Student: The target is a helix-turn-helix transcriptional regulator from Hyphobacterium: MAQIIRSTEDLGAALRQARRKAGLTQMQVADALGFSHQWISEIESGKPNARIGAILEVAAALNLTLKASSVE

The starting nanobody, numbered sequentially along its chain, is: EVQLVESGGGLVQPGGSLRLSCAASGRTFGIKMLGWFRQAPGQEREFVALIKTKGGGTDYSDSAKGRFTISRDNAKNTVYLQMNSLKPEDTGVYFCAALVNDGVLKNYWGQGTQVTVSS

Structure prediction before any mutation:
Amino acid sequence: MAQIIRSTEDLGAALRQARRKAGLTQMQVADALGFSHQWISEIESGKPNARIGAILEVAAALNLTLKASSVE
Amino acid sequence: EVQLVESGGGLVQPGGSLRLSCAASGRTFGIKMLGWFRQAPGQEREFVALIKTKGGGTDYSDSAKGRFTISRDNAKNTVYLQMNSLKPEDTGVYFCAALVNDGVLKNYWGQGTQVTVSS
């Protein structure tokens, strides 16, 4: 079932869930992708104003697909 | 696929030392870091130390800093954890982990080696 993402908090929670499902620590993700441990913690907590390209890089590495839908 | 085999666990008195080894085999080219986690009965597995395969950078948990040292041999397929000044709270099963990035990050785990610190 796809998660509905309406905020950076929702996105952060989805990223945390994907990371935990993969059995990875925040430190492992940060080091593997070249981010700080603190930055990974912040985006999982819903940090506003994070670069979208970096978010998509993390999502891809965690096997999390983001889809956009328009309901008319 | 990566296979990991740990060794070097045992029973040791408080203040003692142990050296754990982990041999990695299989498709090791994708390994980005090797590390150690530990698990006490009834608790979640917790991070202890890691070493990156590129550049050799290391990181440690707060409980490991100053007492434990992670290192790799020349072949880069074996990682070690030197544990000094061991305490009863270090007791647990120590697991070797290999983080692989093939577009998606994944941990591979060994079977674990028991470390018991008791007088």
């Amino acid at each position: 079932m796809a998660q509905i993402i309406r905020s950076t908090e929702d996105l952060g929670a989805a990223l945390r869930q994907a990371r935990r499902k993969a059995g990875l620590t925040q430190m492992q993700v940060a080091d593997a992708l070249g981010f700080s441990h603190q930055w990974i913690s912040e985006i999982e907590s819903g940090k506003p104003n994070a670069r979208i390209g970096a978010i998509l890089e993390v999502a891809a590495a965690l096997n999390l697909t983001l889809k956009a839908s328009s309901v008319e | 696929e990566v296979q990991l085999v740990e060794s070097g666990g045992g029973l040791v008195q408080p203040g003692g030392s142990l050296r754990l080894s982990c041999a990695a085999s299989g498709r090791t080219f994708g390994i980005k870091m090797l590390g150690w986690f530990r698990q006490a009965p009834g608790q979640e597995r917790e991070f202890v130390a890691l070493i990156k395969t590129k550049g050799g950078g290391t990181d440690y948990s707060d409980s490991a800093k100053g007492r434990f040292t992670i290192s790799r041999d020349n072949a880069k397929n074996t990682v070690y954890l030197q544990m000094n000044s061991l305490k009863p709270e270090d007791t647990g099963v120590y697991f070797c982990a290999a983080l692989v990035n093939d577009g998606v990050l994944k941990n591979y785990w060994g079977q674990g080696t028991q470390v018991t610190v008791s007088s």

All structures and outcomes here are computed predictions, not laboratory measurements.

In the first trial, what follows from swapping the binder's methionine 33 to alanine and valine 104 to arginine?

Tutor: Computed binding goes down, and the starting sequence remains the parent sequence. Met33 in CDR1 rests against target Asp31 and Ala32, and Val104 in CDR3 against target Asn63. The variant has no reliable pose, so shortening one side chain or adding charge at the other could be responsible.

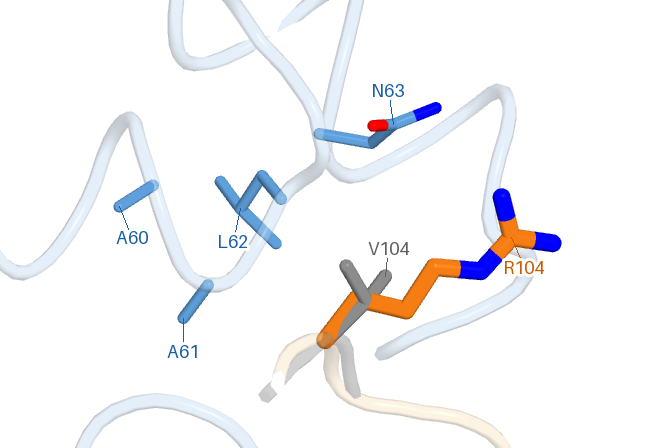
Valine 104 to arginine near target Ala61 and Asn63, with the old side chain gray, the new orange and target residues blue. Each close-up shows one of several predicted models, with close polar atoms joined by dashes; a bond that most other predictions lack is treated as absent in the text.

Student: What about leucine 99 to methionine and leucine 105 to isoleucine, both in CDR3?

Tutor: The pair is predicted to be helpful and is carried forward. Leu99 only grazes the target, whereas Met99 settles against target Gln28. Ile105 keeps leucine's contacts with target Leu24, Val29, Ala32 and Ala61, plus the backbone hydrogen bond to Ala61, and adds Leu33. Its branching may suit this hydrophobic patch, though either swap could contribute. Elsewhere, binder Leu50 gains target Gln28, while binder Met33, Phe37 and Phe47 lose target Ala32, Gln28 and Met27, respectively.

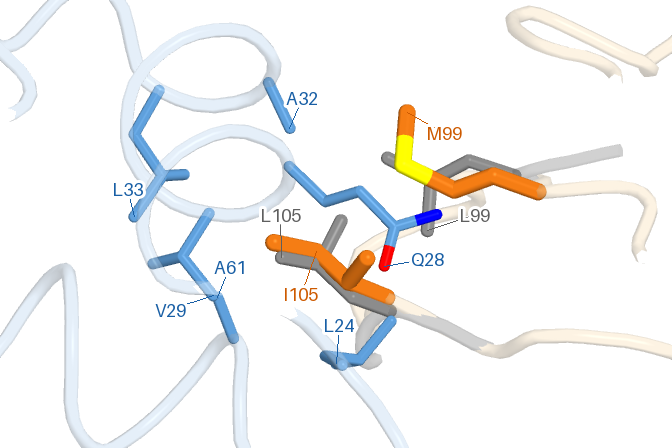
Leucine 99 to methionine and leucine 105 to isoleucine, with target Leu24, Gln28 and Leu33.

Student: And valine 104 to arginine with isoleucine 105 to leucine?

Tutor: The modelled interaction gets much weaker. The parent sequence uses these neighbors to touch target Asn63 and the hydrophobic patch; the variant cannot be placed confidently. Arginine 104 has now accompanied two setbacks, but never alone.

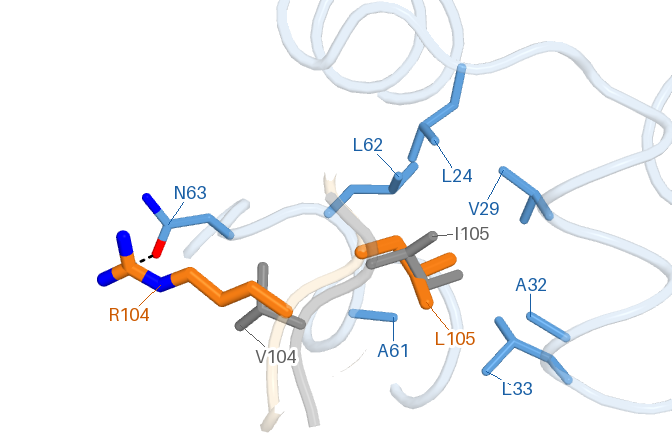
Valine 104 to arginine and isoleucine 105 to leucine, with target Leu33, Ala61 and Asn63.

Student: In CDR2, how do leucine 50 to arginine and aspartate 59 to leucine fare?

Tutor: They are predicted to be very damaging. Leu50 lies against target Gln28 and Asp59 against target Met27. Leucine might seem a natural partner for methionine, yet no dependable complex emerges.

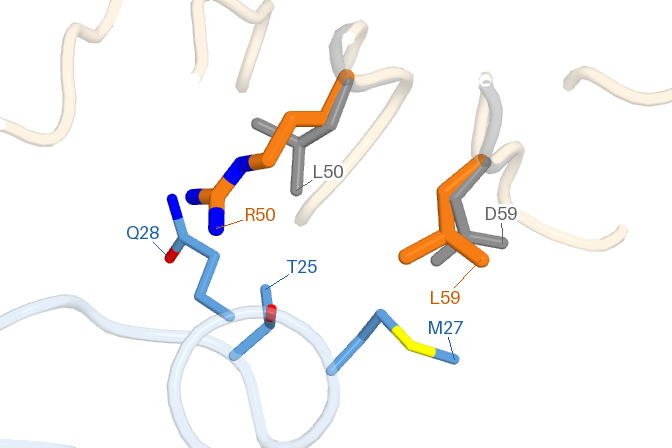
Leucine 50 to arginine and aspartate 59 to leucine, overlaid on the earlier pose near target Met27 and Gln28.

Student: Suppose leucine 50 to arginine comes with lysine 106 to asparagine?

Tutor: Computed binding falls sharply, and the pose is uncertain. Lys106 in CDR3 only brushes target Leu24, so suspicion falls on Arg50, whose long, charged side chain may fit poorly beside target Gln28.

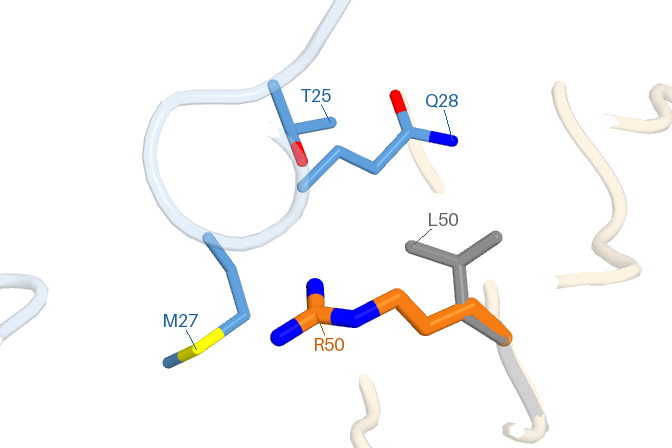
Leucine 50 to arginine, overlaid on the earlier pose near target Met27 and Gln28.

Student: What of leucine 50 to glutamine with asparagine 107 to leucine?

Tutor: The predicted effect is strongly negative. Asn107 in CDR3 hydrogen-bonds to target Gln28 and the backbone of target Gly23, which a leucine side chain cannot do. With Leu50 also replaced, two partners of Gln28 change, and no clear pose remains.

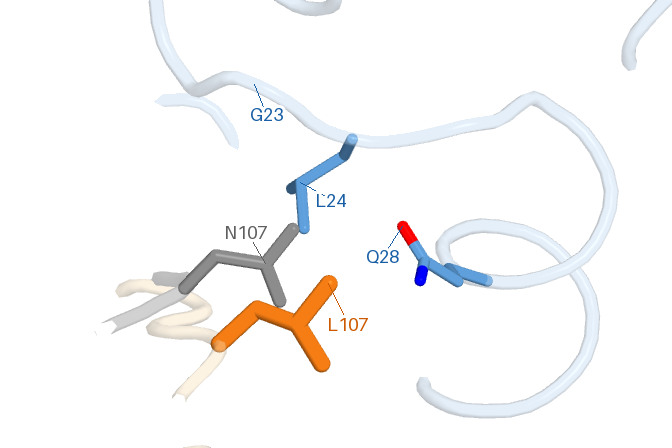
Asparagine 107 to leucine, with target Gly23, Leu24 and Gln28.

Student: How about asparagine 101 to proline and isoleucine 105 to alanine?

Tutor: Together they are predicted to be very harmful, leaving no trustworthy pose. Asn101 scarcely reaches target Ala32, but proline could distort CDR3. Alanine is probably too short to span target Leu24, Val29 and Leu33 as Ile105 does.

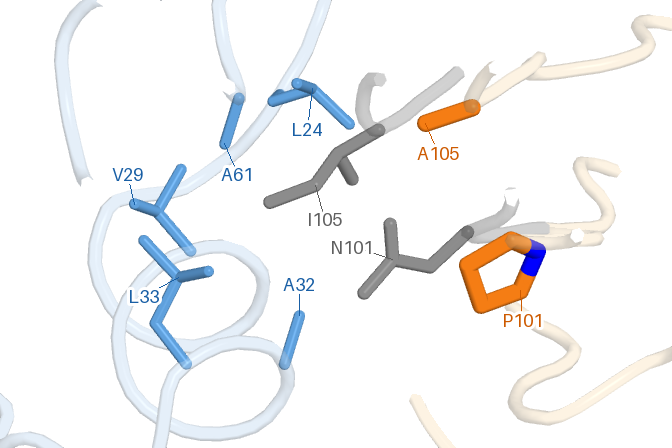
Asparagine 101 to proline and isoleucine 105 to alanine, overlaid on the earlier pose near target Leu24, Ala32 and Leu33.

Student: And valine 104 to tyrosine with isoleucine 105 to leucine?

Tutor: The modelled interaction weakens greatly, with no settled placement. A large ring may be awkward where valine meets target Asn63, and leucine may give up isoleucine's reach to target Leu33.

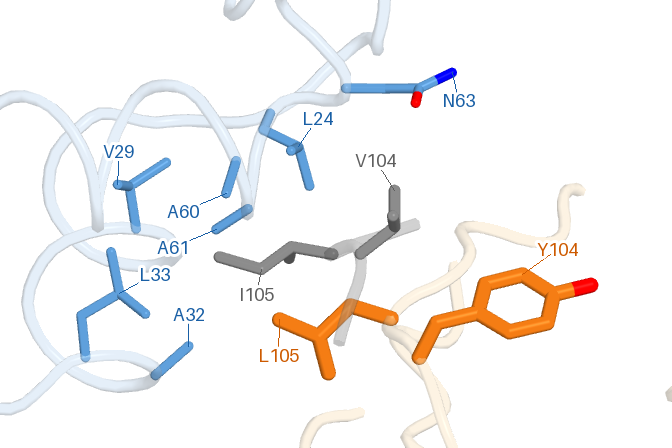
Valine 104 to tyrosine and isoleucine 105 to leucine, overlaid on the earlier pose near target Leu33, Ala61 and Asn63.

Student: What happens with isoleucine 105 to leucine and asparagine 107 to phenylalanine?

Tutor: Computed binding drops steeply. Phenylalanine cannot supply asparagine's hydrogen bonds to target Gly23 and Gln28, and the side chain on the hydrophobic patch changes too. Without a credible pose, neither explanation can be confirmed.

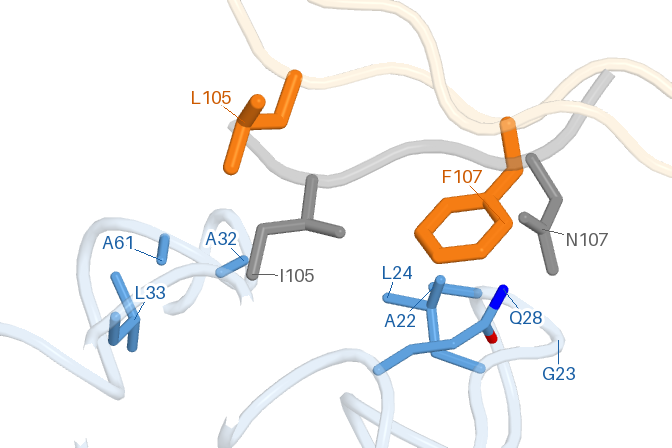
Isoleucine 105 to leucine and asparagine 107 to phenylalanine, overlaid on the earlier pose near target Gly23, Gln28 and Leu33.

Student: Take leucine 50 to tyrosine with asparagine 107 to tyrosine.

Tutor: That is predicted to be highly damaging, and the docking is unresolved. Both original residues contact target Gln28. Tyrosine can hydrogen-bond, but its hydroxyl sits much farther out than asparagine's amide, and two rings may crowd the site.

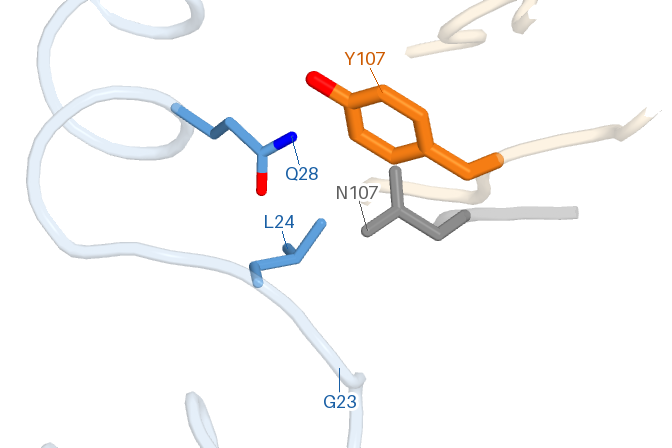
Asparagine 107 to tyrosine, with target Gly23, Leu24 and Gln28.

Student: What about methionine 99 to serine and valine 104 to phenylalanine?

Tutor: The predicted effect is heavily negative. Serine may be too short to meet target Gln28 as Met99 does, while phenylalanine adds bulk where Val104 touches target Asn63. No reliable pose exists to distinguish these possibilities.

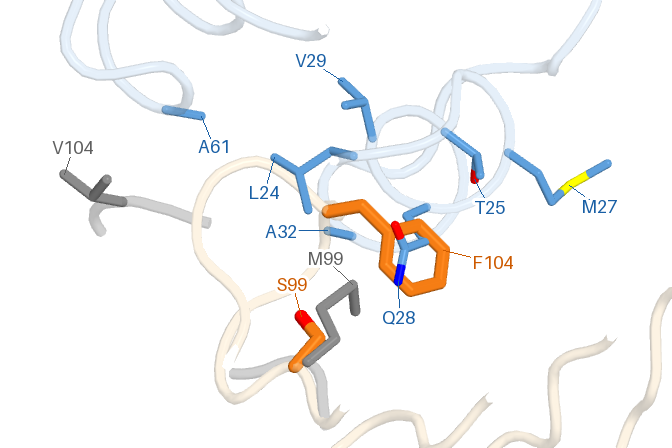
Methionine 99 to serine and valine 104 to phenylalanine, overlaid on the earlier pose near target Gln28, Ala32 and Ala61.

Student: And asparagine 101 to tyrosine with valine 104 to isoleucine?

Tutor: The modelled interaction gets stronger, and both swaps join the parent sequence. Where Asn101 hardly met target Ala32, Tyr101 lies against both Ala32 and Leu33, plausibly covering more nonpolar surface. Ile104 keeps valine's branched shape and its contact with target Asn63. The new contacts point toward tyrosine, but its contribution is not isolated.

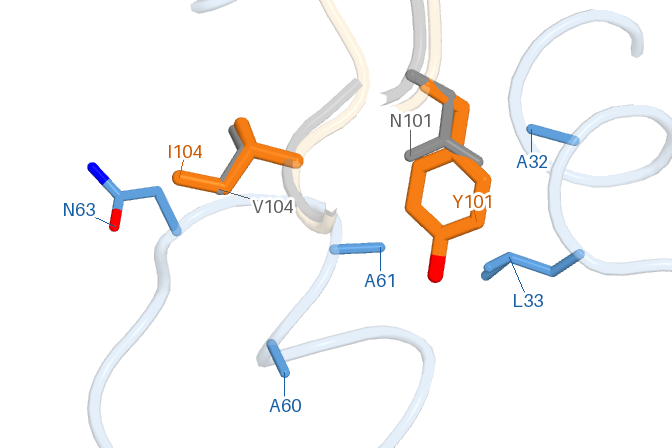
Asparagine 101 to tyrosine and valine 104 to isoleucine, with target Ala32, Leu33 and Asn63.

Student: How do lysine 52 to threonine and methionine 99 to histidine compare?

Tutor: Computed binding goes far down, with no convincing pose. Lys52 in CDR2 forms a salt bridge with target Asp31, which short, neutral threonine cannot replace. Histidine also puts a rigid ring where flexible Met99 now touches target Gln28 and Ala32.

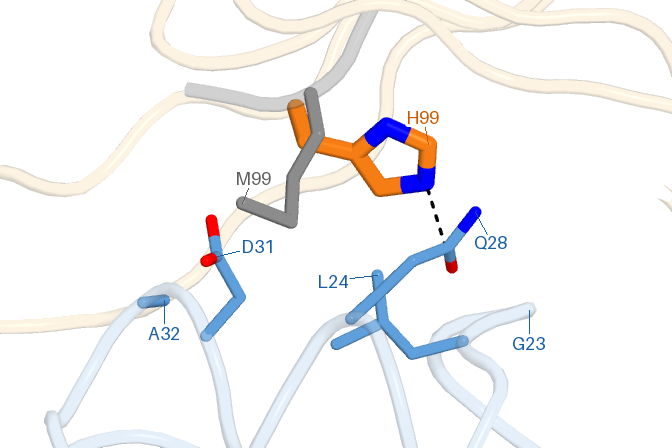
Methionine 99 to histidine, with target Gln28, Asp31 and Ala32.

Student: What comes of glycine 103 to aspartate and isoleucine 105 to leucine?

Tutor: They are predicted to be very harmful, although a pose survives. Asp103 in CDR3 only skims target Ala60 and Ala61, as glycine did. Leu105 retains the backbone hydrogen bond and most contacts, but loses target Leu33. That suggests Leu33 matters, though replacing glycine could also strain the loop.

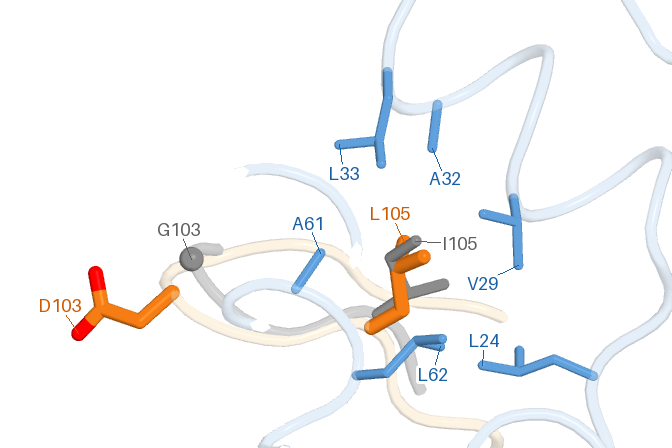
Glycine 103 to aspartate and isoleucine 105 to leucine, with target Val29, Leu33 and Ala61.

Student: And leucine 50 to tyrosine with asparagine 107 to proline?

Tutor: The modelled interaction becomes far weaker, and placement is uncertain. Proline lacks the amide that bonds to target Gly23 and Gln28, and it restricts the backbone. Tyrosine may again be too bulky for Leu50's place beside target Gln28.

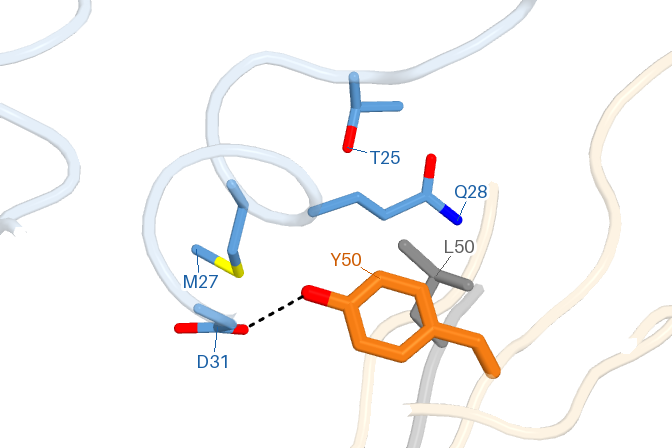
Leucine 50 to tyrosine, with target Met27, Gln28 and Asp31.

Student: What about aspartate 59 to leucine and tyrosine 101 to glutamate?

Tutor: The predicted effect is severely negative, with no firm pose. Glutamate would bring charge to nonpolar target Ala32 and Leu33, where Tyr101 sits. Changing Asp59 beside target Met27 could also contribute.

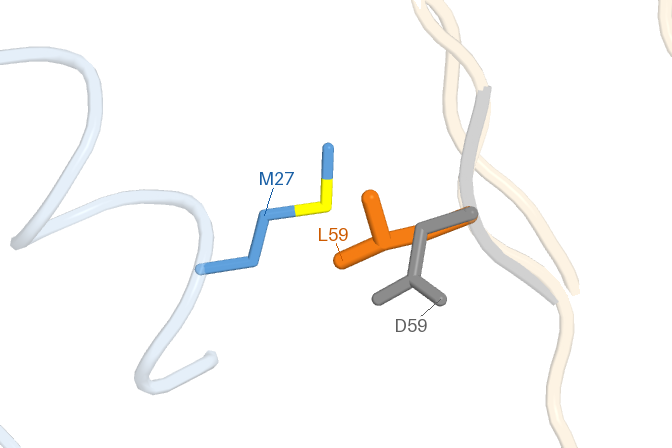
Aspartate 59 to leucine, overlaid on the earlier pose near target Met27.

Student: How do glycine 55 to aspartate and methionine 99 to glutamate do?

Tutor: They are predicted to be advantageous and enter the parent sequence. Position 55 in CDR2 has no stable target contact before or after. Glu99 keeps methionine's contact with target Gln28 but loses Ala32, so the contacts do not explain the gain.

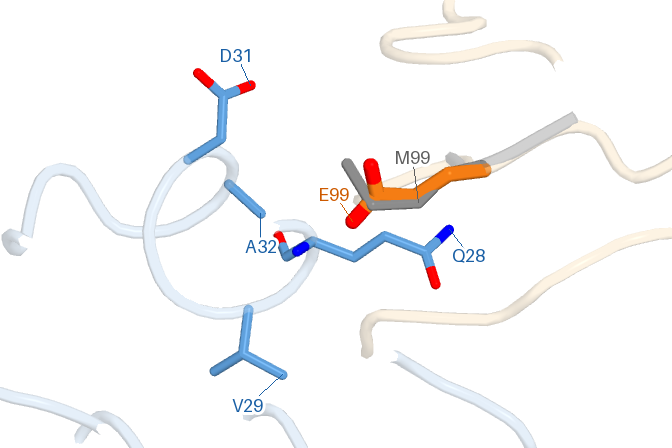
Methionine 99 to glutamate, with target Gln28, Asp31 and Ala32.

Student: And tyrosine 101 to methionine with isoleucine 105 to methionine?

Tutor: Computed binding declines greatly, leaving no dependable pose. Both original residues touch target Ala32 and Leu33. Methionine is hydrophobic too, so the ring or the branched shape probably matters beyond hydrophobicity alone.

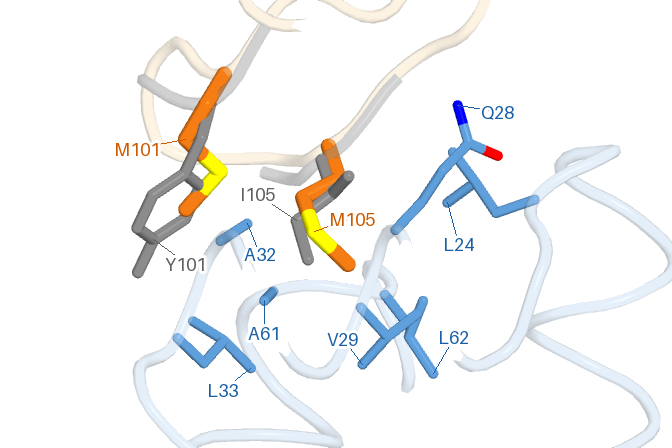
Tyrosine 101 to methionine and isoleucine 105 to methionine, with target Leu24, Ala32 and Leu33.

Student: What of lysine 52 to tyrosine and aspartate 59 to alanine?

Tutor: The pair is predicted to be very damaging, and the complex is unresolved. Asp59 by now only grazes target Met27, so losing Lys52's salt bridge to target Asp31 is the likelier cause, consistent with the threonine variant.

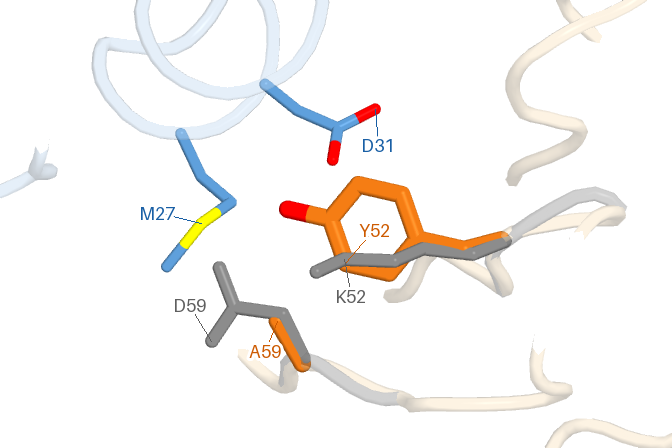
Lysine 52 to tyrosine and aspartate 59 to alanine, overlaid on the earlier pose near target Met27 and Asp31.

Student: Which design comes out best overall?

Tutor: The one carrying Asp55, Glu99, Tyr101, Ile104 and Ile105, with a confidently modelled interface and far stronger predicted binding than the start: EVQLVESGGGLVQPGGSLRLSCAASGRTFGIKMLGWFRQAPGQEREFVALIKTKDGGTDYSDSAKGRFTISRDNAKNTVYLQMNSLKPEDTGVYFCAAEVYDGIIKNYWGQGTQVTVSS

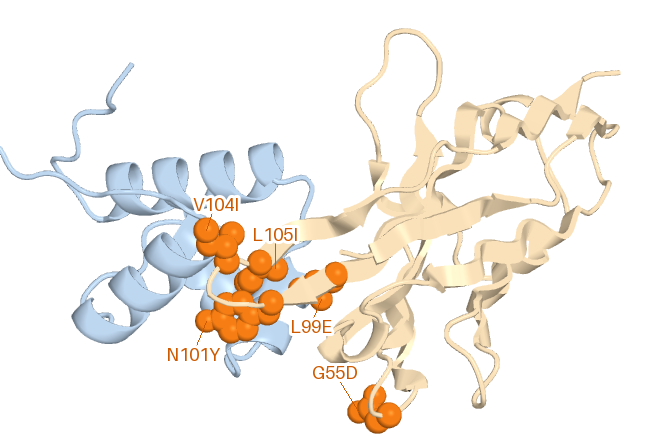
The final complex, with the target pale blue, the binder pale orange and side chains differing from the start as orange spheres.

Student: So what does this target want from a binder?

Tutor: The predictions favor a branched hydrophobic residue, isoleucine, at binder position 105, covering target Leu24, Val29, Ala32, Leu33 and Ala61 while its backbone bonds to Ala61. Alongside it, they favor tyrosine at 101 over target Ala32 and Leu33, and a compact branched residue at 104 beside target Asn63.

Around target Gln28, they favor leucine at 50, glutamate or methionine at 99, and asparagine at 107, which also bonds to target Gly23. Lysine at 52 supplies the positive charge for target Asp31. Binder Met33 lies against target Met27, Gln28 and Asp31. In the framework, Phe37 and Phe47 meet target Thr25, and Glu44 forms a salt bridge with target Arg20, though those three positions are never varied.

The predictions argue against rings or arginine at 50 and 104, glutamate at 101, reshaping Ile105, and removing the polar groups of Lys52 or Asn107. Because every trial pairs two swaps, each single-position preference remains an inference.